# Reading an antibody interface on ribosomal protein uL29

The surface this antibody covers is mostly helical and rich in glutamate and aspartate, with a stretch of nonpolar side chains among the charges. It belongs to uL29, a protein of the bacterial large ribosomal subunit.

Target sequence: MKMHEINELSLDELKLQLEDTKEELANLRYQKALGQLNNPLRLRIVRREIARLNTVFHEYEIGIRKRPGEVQEEK

Starting antibody Fv: VH: EVQLVESGGGLVQPGRSLRLSCAASGFTVSSYGMHWARQVPGKGLEWVSGISPDEGITEYADSVKGRFAMSRDNAKNSLYLEMNSLRTEDTALYYCAKARPTLIADRFGGMDVWGQGTTVTVSS VL: DIQMTQSPSSLSASVGDRVTITCRASQSIKGYLSWYQQKPGKAPKLLINSATSLQSGVPPWFSGSGSGTDFTLTISSLQPEDFATYYCQQYKNTPLTFGQGTKVEIK

Here is the predicted structure of the unmutated complex.
């Protein structure tokens, strides 16, 4: 997902996809532990996207990223 | 403005072929999941096919698998649906639609922009 | 394949009524559900994505709820422009599937 596409999504849409992708990561890790992982590239892609979204959520927490349509109050 | 315009519908005999086109403007088609859906007049909506962003992985409804081929031309910012071995039950209004962005590129989102549709009639 | 069952298939209501449409999936789709409005002769319009996310330009008297298998579209106060057919759609797994639709008519 590209950065401008992240800005198109609502918080509800982002949270749903993040939590579902974390479940996929857990399943892929379980498959790898059993020696049954068919697609190691998928594991790398999923880890990368989760890390990116965690960074985006952290940026919202510390105020350096503004949500679409959000009005930021002046200090 | 984001827009989708379908074309290429018409009247064809069973067993023949037809190619639908969908011209997109206001966004890059390869950046989003894209879909074909259809609707028989007076009936509900049916998903036909989808193409994933970037890689262009295609998926099809069972009713059209092996007969229809969906493709994308990034230079023309357009989608195509090649419809082969057409049957009378393929008669419908065909829509193309843009999906909302997804975290993982091989997933499909909800369809946030639709064209006005193009009519395909398959009749003897 | 995931089956989507809407209820009711049709209803009659008056302006100002609270209208509730339900959609049931044959297996969990988590929150991967969209609601569409379609008026005669027009393309479908996305109202709600991810079960609860109201799309830009959609009136505030529409809302969506639910997760897993049971979902609800609520029109809290029906307006004259809301007489239409409504569809749910799952996008958790291919093939993507729609409910059969719910026609909302003026009483």
């Amino acid at each position: 997902m590209k950065m401008h596409e992240i800005n198109e999504l609502s918080l509800d849409e982002l949270k749903l996809q993040l939590e579902d992708t974390k479940e996929e990561l857990a399943n892929l890790r379980y498959q790898k532990a059993l020696g049954q992982l068919n697609n190691p590239l998928r594991l790398r892609i999923v880890r990368r996207e989760i890390a990116r979204l965690n960074t985006v959520f952290h940026e919202y927490e510390i105020g350096i990223r503004k949500r679409p349509g959000e009005v930021q109050e002046e200090k | 403005e984001v827009q989708l315009v379908e074309s290429g519908g018409g009247l064809v005999q069973p067993g023949r072929s037809l190619r639908l086109s969908c011209a997109a403007s206001g966004f890059t088609v390869s950046s989003y999941g894209m879909h074909w859906a259809r609707q028989v007049p007076g009936k509900g909506l049916e998903w036909v096919s989808g193409i994933s962003p970037d890689e262009g992985i295609t998926e099809y409804a069972d009713s059209v698998k092996g007969r229809f081929a969906m493709s994308r031309d990034n230079a023309k910012n357009s989608l195509y649906l090649e419809m082969n071995s057409l049957r009378t039950e393929d008669t419908a209004l065909y829509y193309c639609a843009k999906a909302r962005p997804t975290l993982i590129a091989d997933r499909f989102g909800g369809m946030d922009v639709w064209g006005q549709g193009t009519t395909v009639t398959v009749s003897s | 394949d995931i089956q989507m069952t809407q209820s009711p298939s049709s209803l009659s209501a008056s302006v100002g009524d609270r209208v509730t449409i339900t959609c049931r999936a044959s297996q969990s789709i988590k929150g991967y559900l969209s609601w569409y409005q379609q008026k005669p002769g027009k393309a479908p319009k996305l109202l709600i994505n991810s079960a609860t996310s109201l799309q830009s330009g959609v009136p505030p008297w529409f809302s969506g709820s639910g997760s897993g298998t049971d979902f609800t579209l609520t029109i809290s106060s029906l307006q004259p422009e809301d007489f239409a057919t409504y569809y749910c759609q799952q996008y958790k797994n291919t093939p993507l599937t729609f409910g059969q639709g719910t026609k909302v008519e003026i009483k």

Every structure and outcome here is computed, and none has been checked by experiment. Antibody residues carry HC or LC for the heavy or light chain, numbered sequentially along each; unprefixed residues are the target's. Each variant is built on, and compared with, the best design so far, the incumbent.

## LC Tyr32Val, Asn49Tyr and Ser50Arg

How do these substitutions change affinity for the target? They are predicted to lower it sharply, and the starting design stays.

LC Tyr32 lies against Leu16 and hydrogen-bonds to Asp20, while LC Asn49 and LC Ser50 meet Glu13. The variant cannot be placed reliably on the target, and no single substitution can be blamed.

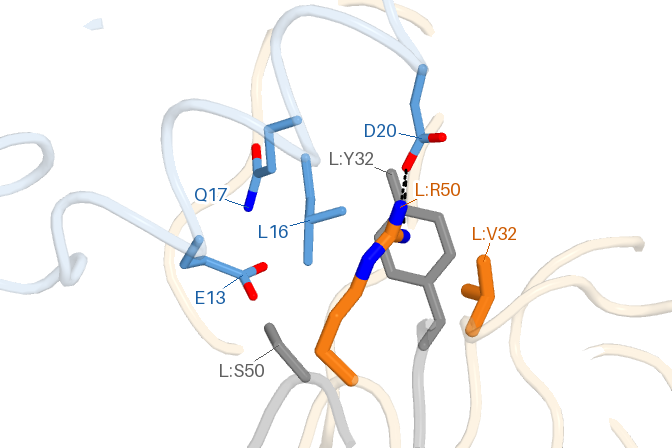
LC Ser50Arg and Tyr32Val near Glu13, Leu16 and Asp20, with old side chains gray, new ones orange and target residues blue. Throughout, dashed lines are the polar contacts of just the one model drawn; the description keeps to bonds found in a majority of the models.

## HC Lys98His and Leu103Lys

Is it true that this pair binds less well than the incumbent? No, predicted binding improves, and both substitutions are carried forward.

In CDR-H3, HC Lys103 gives up leucine's packing against Gln17, Thr21 and Leu53 but forms salt bridges with Glu24 and Glu49 as the pose shifts. These plausibly outweigh its nearness to positive Arg42. HC His98 makes no lasting contact, though an indirect contribution remains possible.

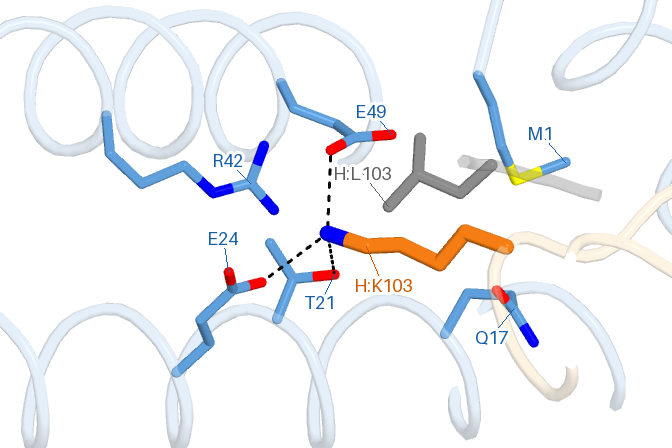
HC Leu103Lys near Glu24, Arg42 and Glu49, with the old binder laid onto the new pose.

## HC Ser31Leu and Arg107Lys with LC Tyr32Arg

Is this variant affinity-enhancing, affinity-reducing or neutral? Strongly reducing, by prediction, so it is dropped.

HC Ser31 only grazes the target, but HC Arg107 pairs with Glu5, and LC Tyr32 holds Leu16 and Asp20. Disturbing those contacts may be why no dependable pose emerges.

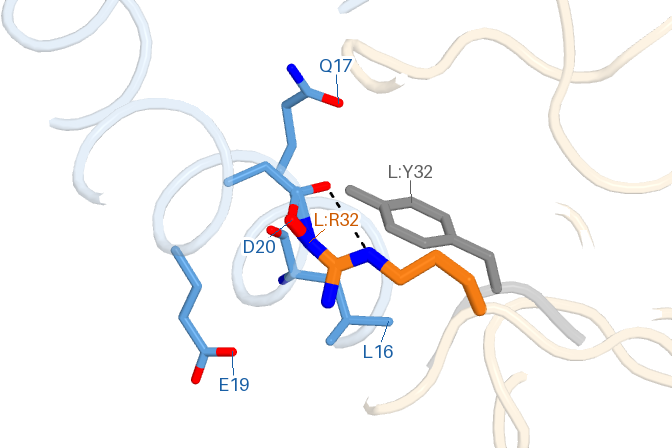
LC Tyr32Arg beside Leu16, Glu19 and Asp20.

## HC Asp106Trp

What is the binding outcome of this substitution alone? Predicted binding is impaired, and the incumbent stands.

Neither aspartate nor tryptophan touches the target steadily in this pose, so the contacts do not explain the loss.

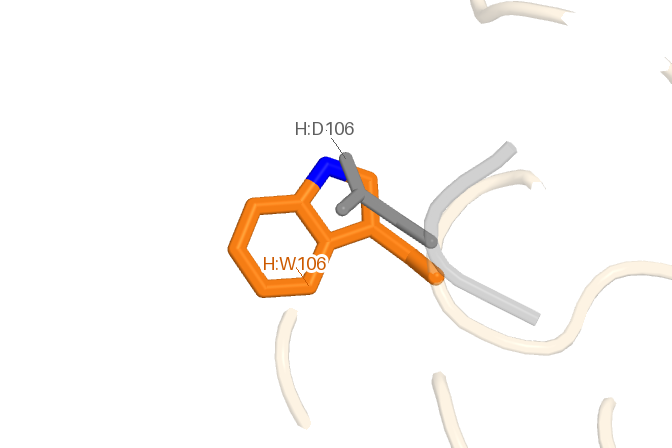
HC Asp106Trp, with no target residue close enough to draw.

## HC Pro101Asn with LC Tyr32His and Thr52Lys

What do these three do to affinity? The prediction is a steep fall, and none is kept.

They replace HC Pro101, which rests on Glu5 and Glu8, and the light-chain side chains that hydrogen-bond to Asp20 and Asp12. Losing proline might also loosen CDR-H3, but the modelled pose is too uncertain to tell.

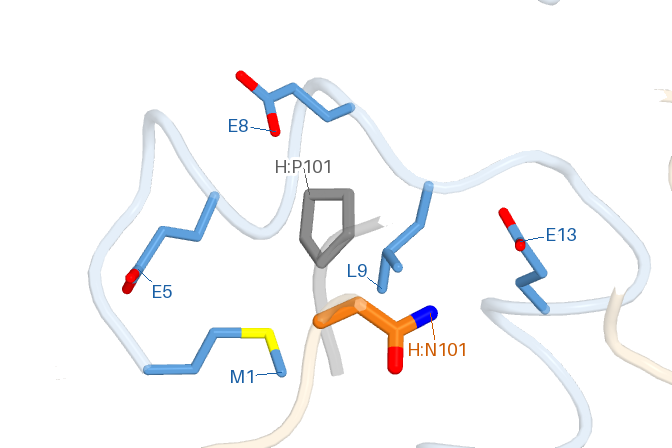
HC Pro101Asn near Glu5, Glu8 and Leu9.

## HC Ile104Leu and Asp106Trp

True or false: this pair binds less well than the incumbent? True, as modelled, so it is set aside.

HC residue 104 only brushes Asp20 either way, and HC Trp106 again finds no partner. Elsewhere, HC Lys103 gains packing on Thr21 but loses its salt bridge to Glu49, a possible source of the decline.

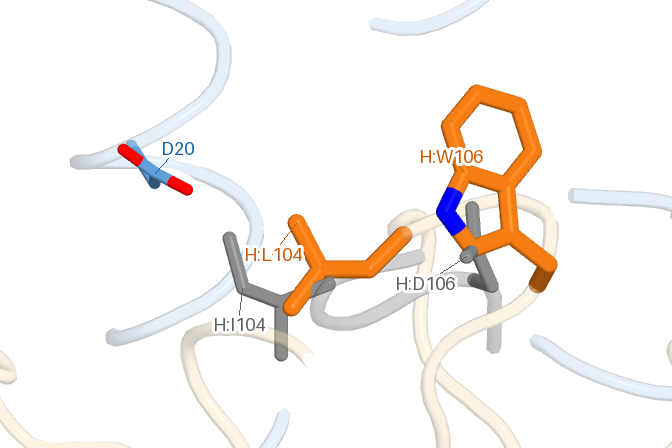
HC Ile104Leu and Asp106Trp, with Asp20 drawn.

## HC Tyr32Arg, Lys103Ile and Asp106Trp

Would you call this variant enhancing, reducing or neutral? It enhances predicted affinity and becomes the incumbent.

HC Arg32 forms salt bridges with Glu5 and Glu8, where tyrosine met only Glu8. HC Ile103 trades lysine's salt bridges for broad packing across Met1, Gln17, Leu18, Thr21, Glu49 and Leu53. The pose shifts, HC Trp106 now lies against Arg42 and Val46, and HC Arg107 pairs with Asp20 and Glu24. The credit cannot be divided, but tryptophan's value seems to depend on how the loop sits.

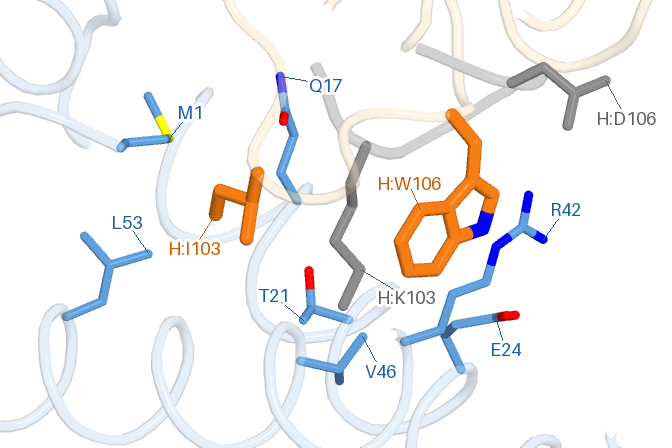
HC Lys103Ile and Asp106Trp near Thr21, Arg42, Val46 and Leu53, with the old binder laid onto the new pose.

## HC Ile103Leu

How would you characterise this exchange of isomers? Computed binding is greatly impaired, and isoleucine stays.

Leucine keeps Met1, Leu53 and the backbone hydrogen bond to Gln17 but loses Leu18, Thr21 and Glu49. HC Trp106 also comes away from Arg42 and Val46. Isoleucine branches closer to the backbone, and that shape may seat the neighbouring residues too.

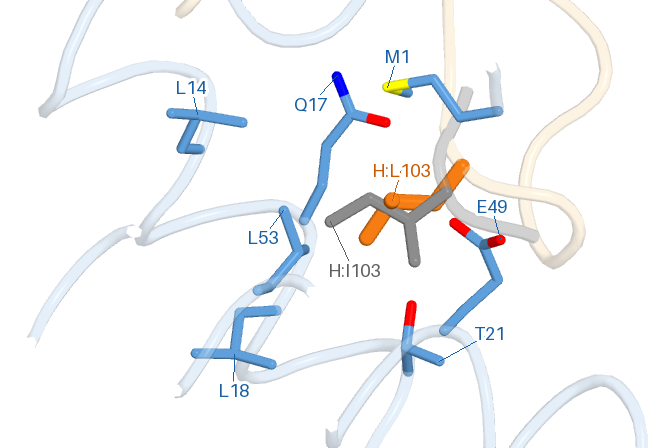
HC Ile103Leu among Met1, Leu18, Thr21, Glu49 and Leu53.

## HC Arg32Tyr, Thr102Arg and Trp106Asp

How does affinity respond to this trio? It drops far in the prediction, leaving the incumbent in place.

HC Tyr32 hydrogen-bonds to Glu8 but cannot form salt bridges, and HC Arg102 skims the target just as threonine does. HC Asp106 pairs with Arg42 at the price of tryptophan's packing. HC Ile103 loses Leu18 and Thr21, suggesting that its fit depends on the residues around it.

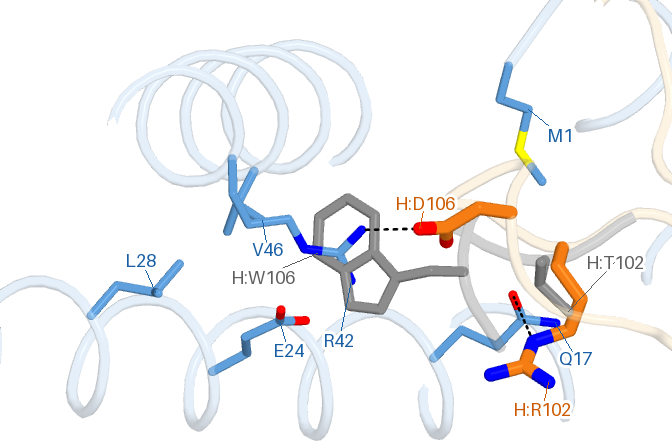
HC Trp106Asp and Thr102Arg near Met1, Gln17, Arg42 and Val46.

## LC Tyr32Ser

Is it true that serine here weakens binding? No, predicted binding is about the same, and the incumbent keeps its tyrosine.

Serine preserves the hydrogen bond to Asp20 without the ring's packing on Leu16 and Asp20. Elsewhere, salt bridges to Asp20 disappear while CDR-H3 gains packing on Leu9, Glu13 and Gln17, changes that may cancel.

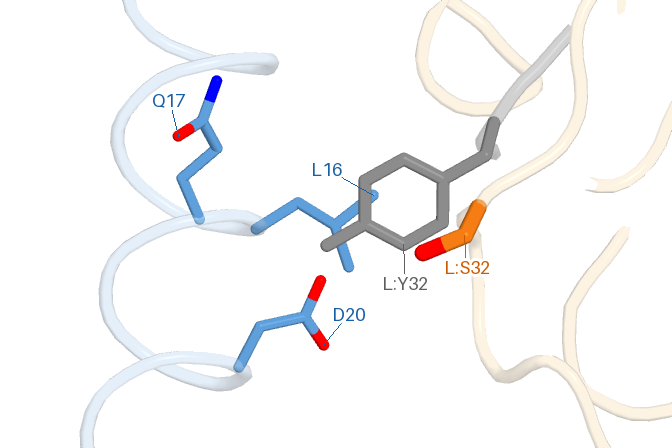
LC Tyr32Ser beside Leu16, Gln17 and Asp20.

## HC Arg107His

Is histidine here enhancing, reducing or neutral? It greatly reduces modelled affinity and is not adopted.

Arginine bridges to both Asp20 and Glu24, whereas histidine scarcely reaches Asp20. Being shorter and mostly uncharged, it is probably a poor partner for these acids.

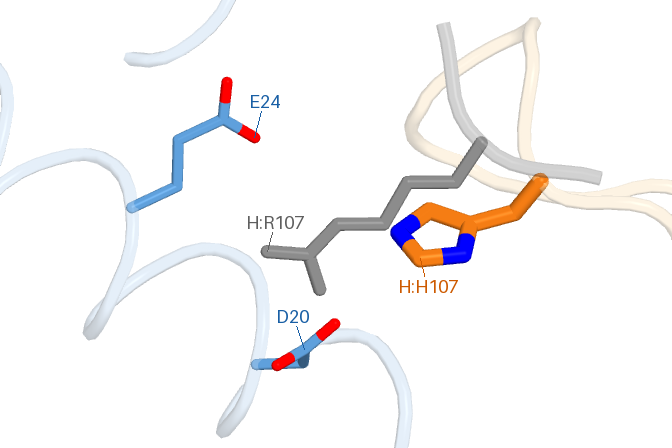
HC Arg107His with Asp20 and Glu24.

## HC Arg107Gln

What becomes of binding with glutamine instead? It is predicted to be severely impaired, so arginine remains.

Glutamine can donate hydrogen bonds, yet it only brushes Asp20, and HC Ile104 slips off Glu24. Together, the two replacements suggest that polarity is insufficient without arginine's reach and charge.

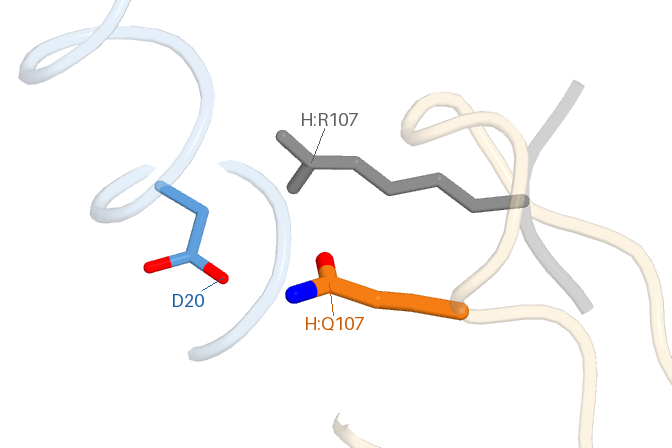
HC Arg107Gln near Asp20, with the old binder laid onto the new pose.

## HC Pro101Arg

How does arginine at this position change affinity? It lowers predicted affinity a great deal, and proline is retained.

Arginine forms salt bridges with Glu5 and Glu8, where proline simply packs, so the local contacts do not account for the result. HC Ile103 does lose Leu18, hinting that proline's rigid ring holds the loop in a useful shape.

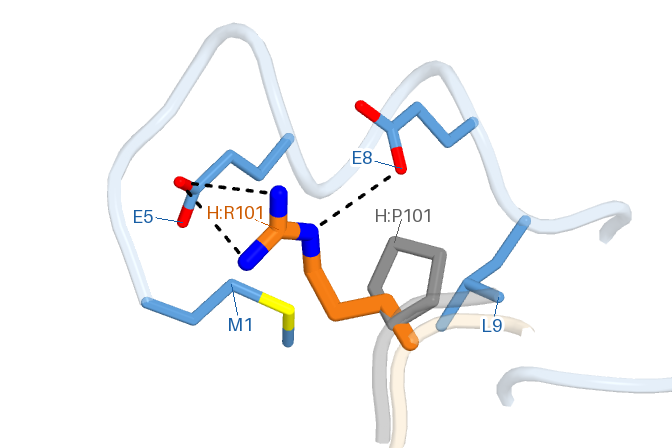
HC Pro101Arg near Met1, Glu5, Glu8 and Leu9.

## HC Glu55Met

True or false: this variant binds less well than the incumbent? False; it is expected to bind about as well, and the incumbent is unchanged.

This CDR-H2 glutamate hardly meets Asn39, and methionine makes no steady contact. The position seems too peripheral for the swap to matter.

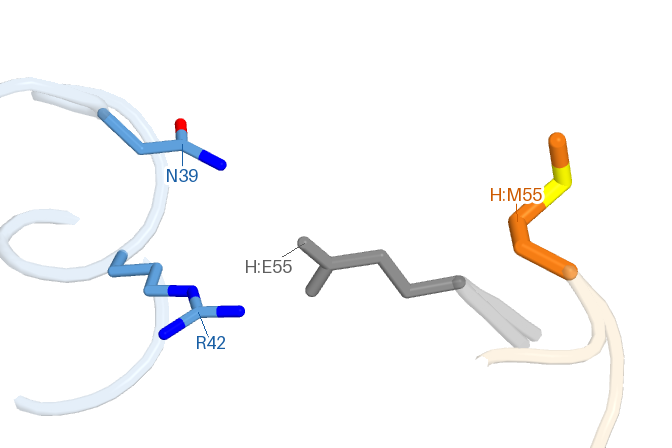
HC Glu55Met with Asn39 and Arg42.

## HC Pro101Glu and Ile104Lys with LC Ser53Ile

Does this combination enhance affinity, reduce it or leave it alone? The computed reduction is large, and the variant is discarded.

No trustworthy pose is found. Glutamate would bring negative charge to proline's place beside Glu5 and Glu8, lysine replaces a side chain packed against Thr21 and Glu24, and LC Ile53 lacks serine's hydroxyl for bonding to Ser10. Any of these could contribute.

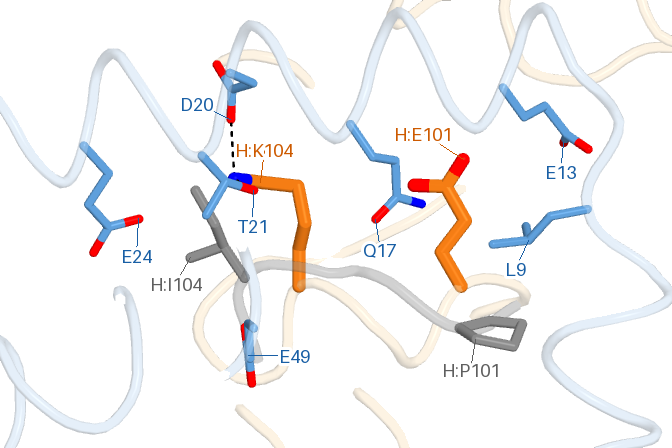
HC Ile104Lys and Pro101Glu near Leu9, Glu13, Thr21 and Glu24.

## HC Ile104Leu

How would you describe binding with this substitution on its own? Improved, by prediction, and the variant becomes the incumbent.

Leucine keeps the packing on Thr21 and Glu24 and extends it to Val46, while HC Pro101 picks up Leu9. Branching farther from the backbone may supply the reach. In its earlier appearance, beside HC Lys103 and in a different pose, this leucine hardly meets the target.

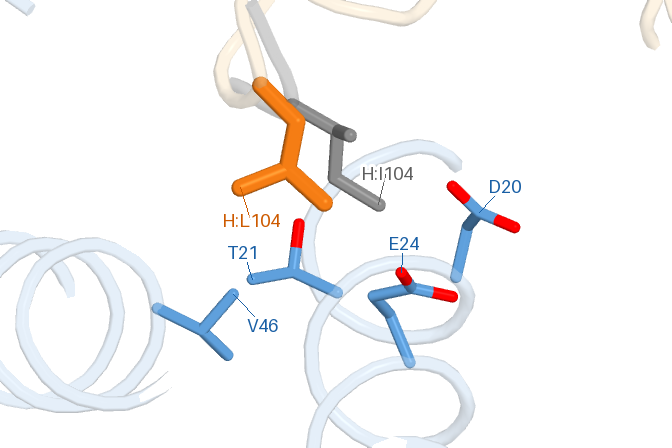
HC Ile104Leu near Thr21, Glu24 and Val46.

## HC Ile57Leu, Ile103Leu and Asp112Asn

Which way do these substitutions move affinity? Sharply down, in the model, so none is carried forward.

HC residue 57 stays at the fringe near Arg42, and HC Asn112 removes a negative charge close to Glu8. HC Leu103 again loses Leu18, Thr21 and Glu49, and its result when tried alone makes it the likeliest cause.

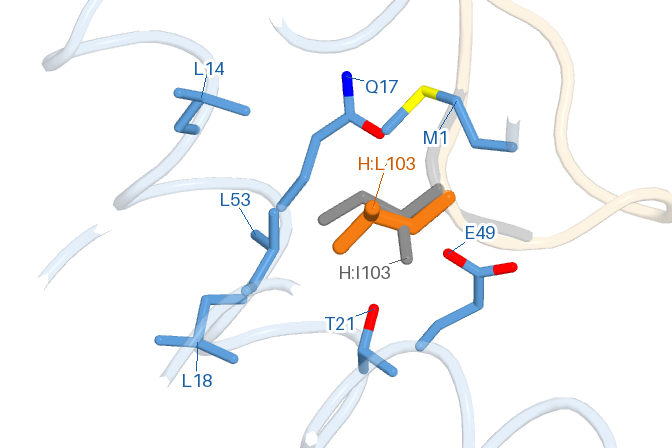
HC Ile103Leu near Gln17, Leu18, Thr21 and Glu49.

## HC Ile103Tyr and Leu104Tyr with LC Gly31Val

Is it true that this variant falls short of the incumbent? Yes, predicted binding is far weaker, and the incumbent holds.

Two bulky rings replace closely packed aliphatic side chains, and valine adds bulk where LC Gly31 skims Leu16. Crowding is plausible, but there is no credible pose in which to check it.

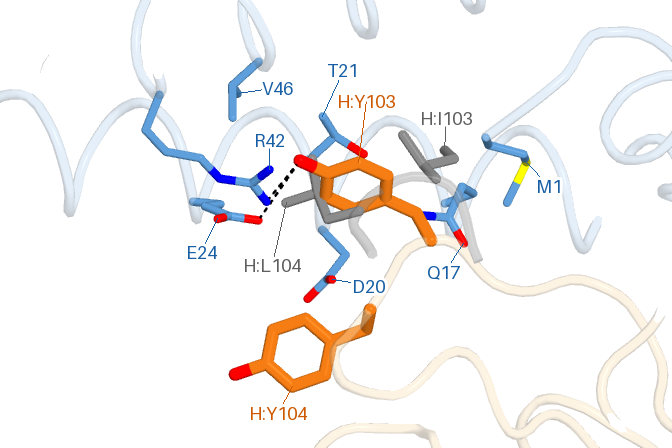
HC Ile103Tyr and Leu104Tyr near Met1, Thr21, Glu24 and Val46.

## What does this target want from a binder?

The best design overall carries HC Tyr32Arg, Lys98His, Leu103Ile, Ile104Leu and Asp106Trp. Its interface is confidently modelled, and its predicted binding is far better than the starting design's.

Final sequence: VH: EVQLVESGGGLVQPGRSLRLSCAASGFTVSSRGMHWARQVPGKGLEWVSGISPDEGITEYADSVKGRFAMSRDNAKNSLYLEMNSLRTEDTALYYCAHARPTILAWRFGGMDVWGQGTTVTVSS VL: DIQMTQSPSSLSASVGDRVTITCRASQSIKGYLSWYQQKPGKAPKLLINSATSLQSGVPPWFSGSGSGTDFTLTISSLQPEDFATYYCQQYKNTPLTFGQGTKVEIK

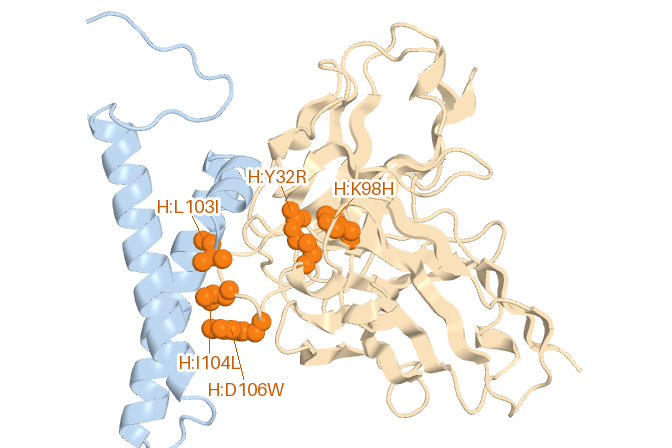
The final complex, with the target pale blue, the binder pale orange and side chains that differ from the start as orange spheres.

The predictions favor a hydrophobic centre in CDR-H3, with exact shapes: HC Ile103 against Met1, Leu18, Thr21 and Leu53, HC Leu104 reaching Val46, and HC Trp106 across Glu24, Arg42, Ile45 and Val46. The latter two appear useful only when the pose brings them to the surface.

Around that centre they favor positive side chains facing the acids: HC Arg107 at Asp20 and Glu24, and HC Arg32 at Glu8, although the latter is never tested alone. HC Arg100 at Glu13 and LC Lys30 at Glu23 fit the pattern but are never varied. HC Glu55 and LC Tyr32 each tolerate the single substitution tried.

They disfavor leucine at HC 103, paired tyrosines at HC 103 and 104 in the combination tried, and shorter, neutral side chains at HC 107. They also disfavor giving up HC Pro101, even in exchange for new salt bridges.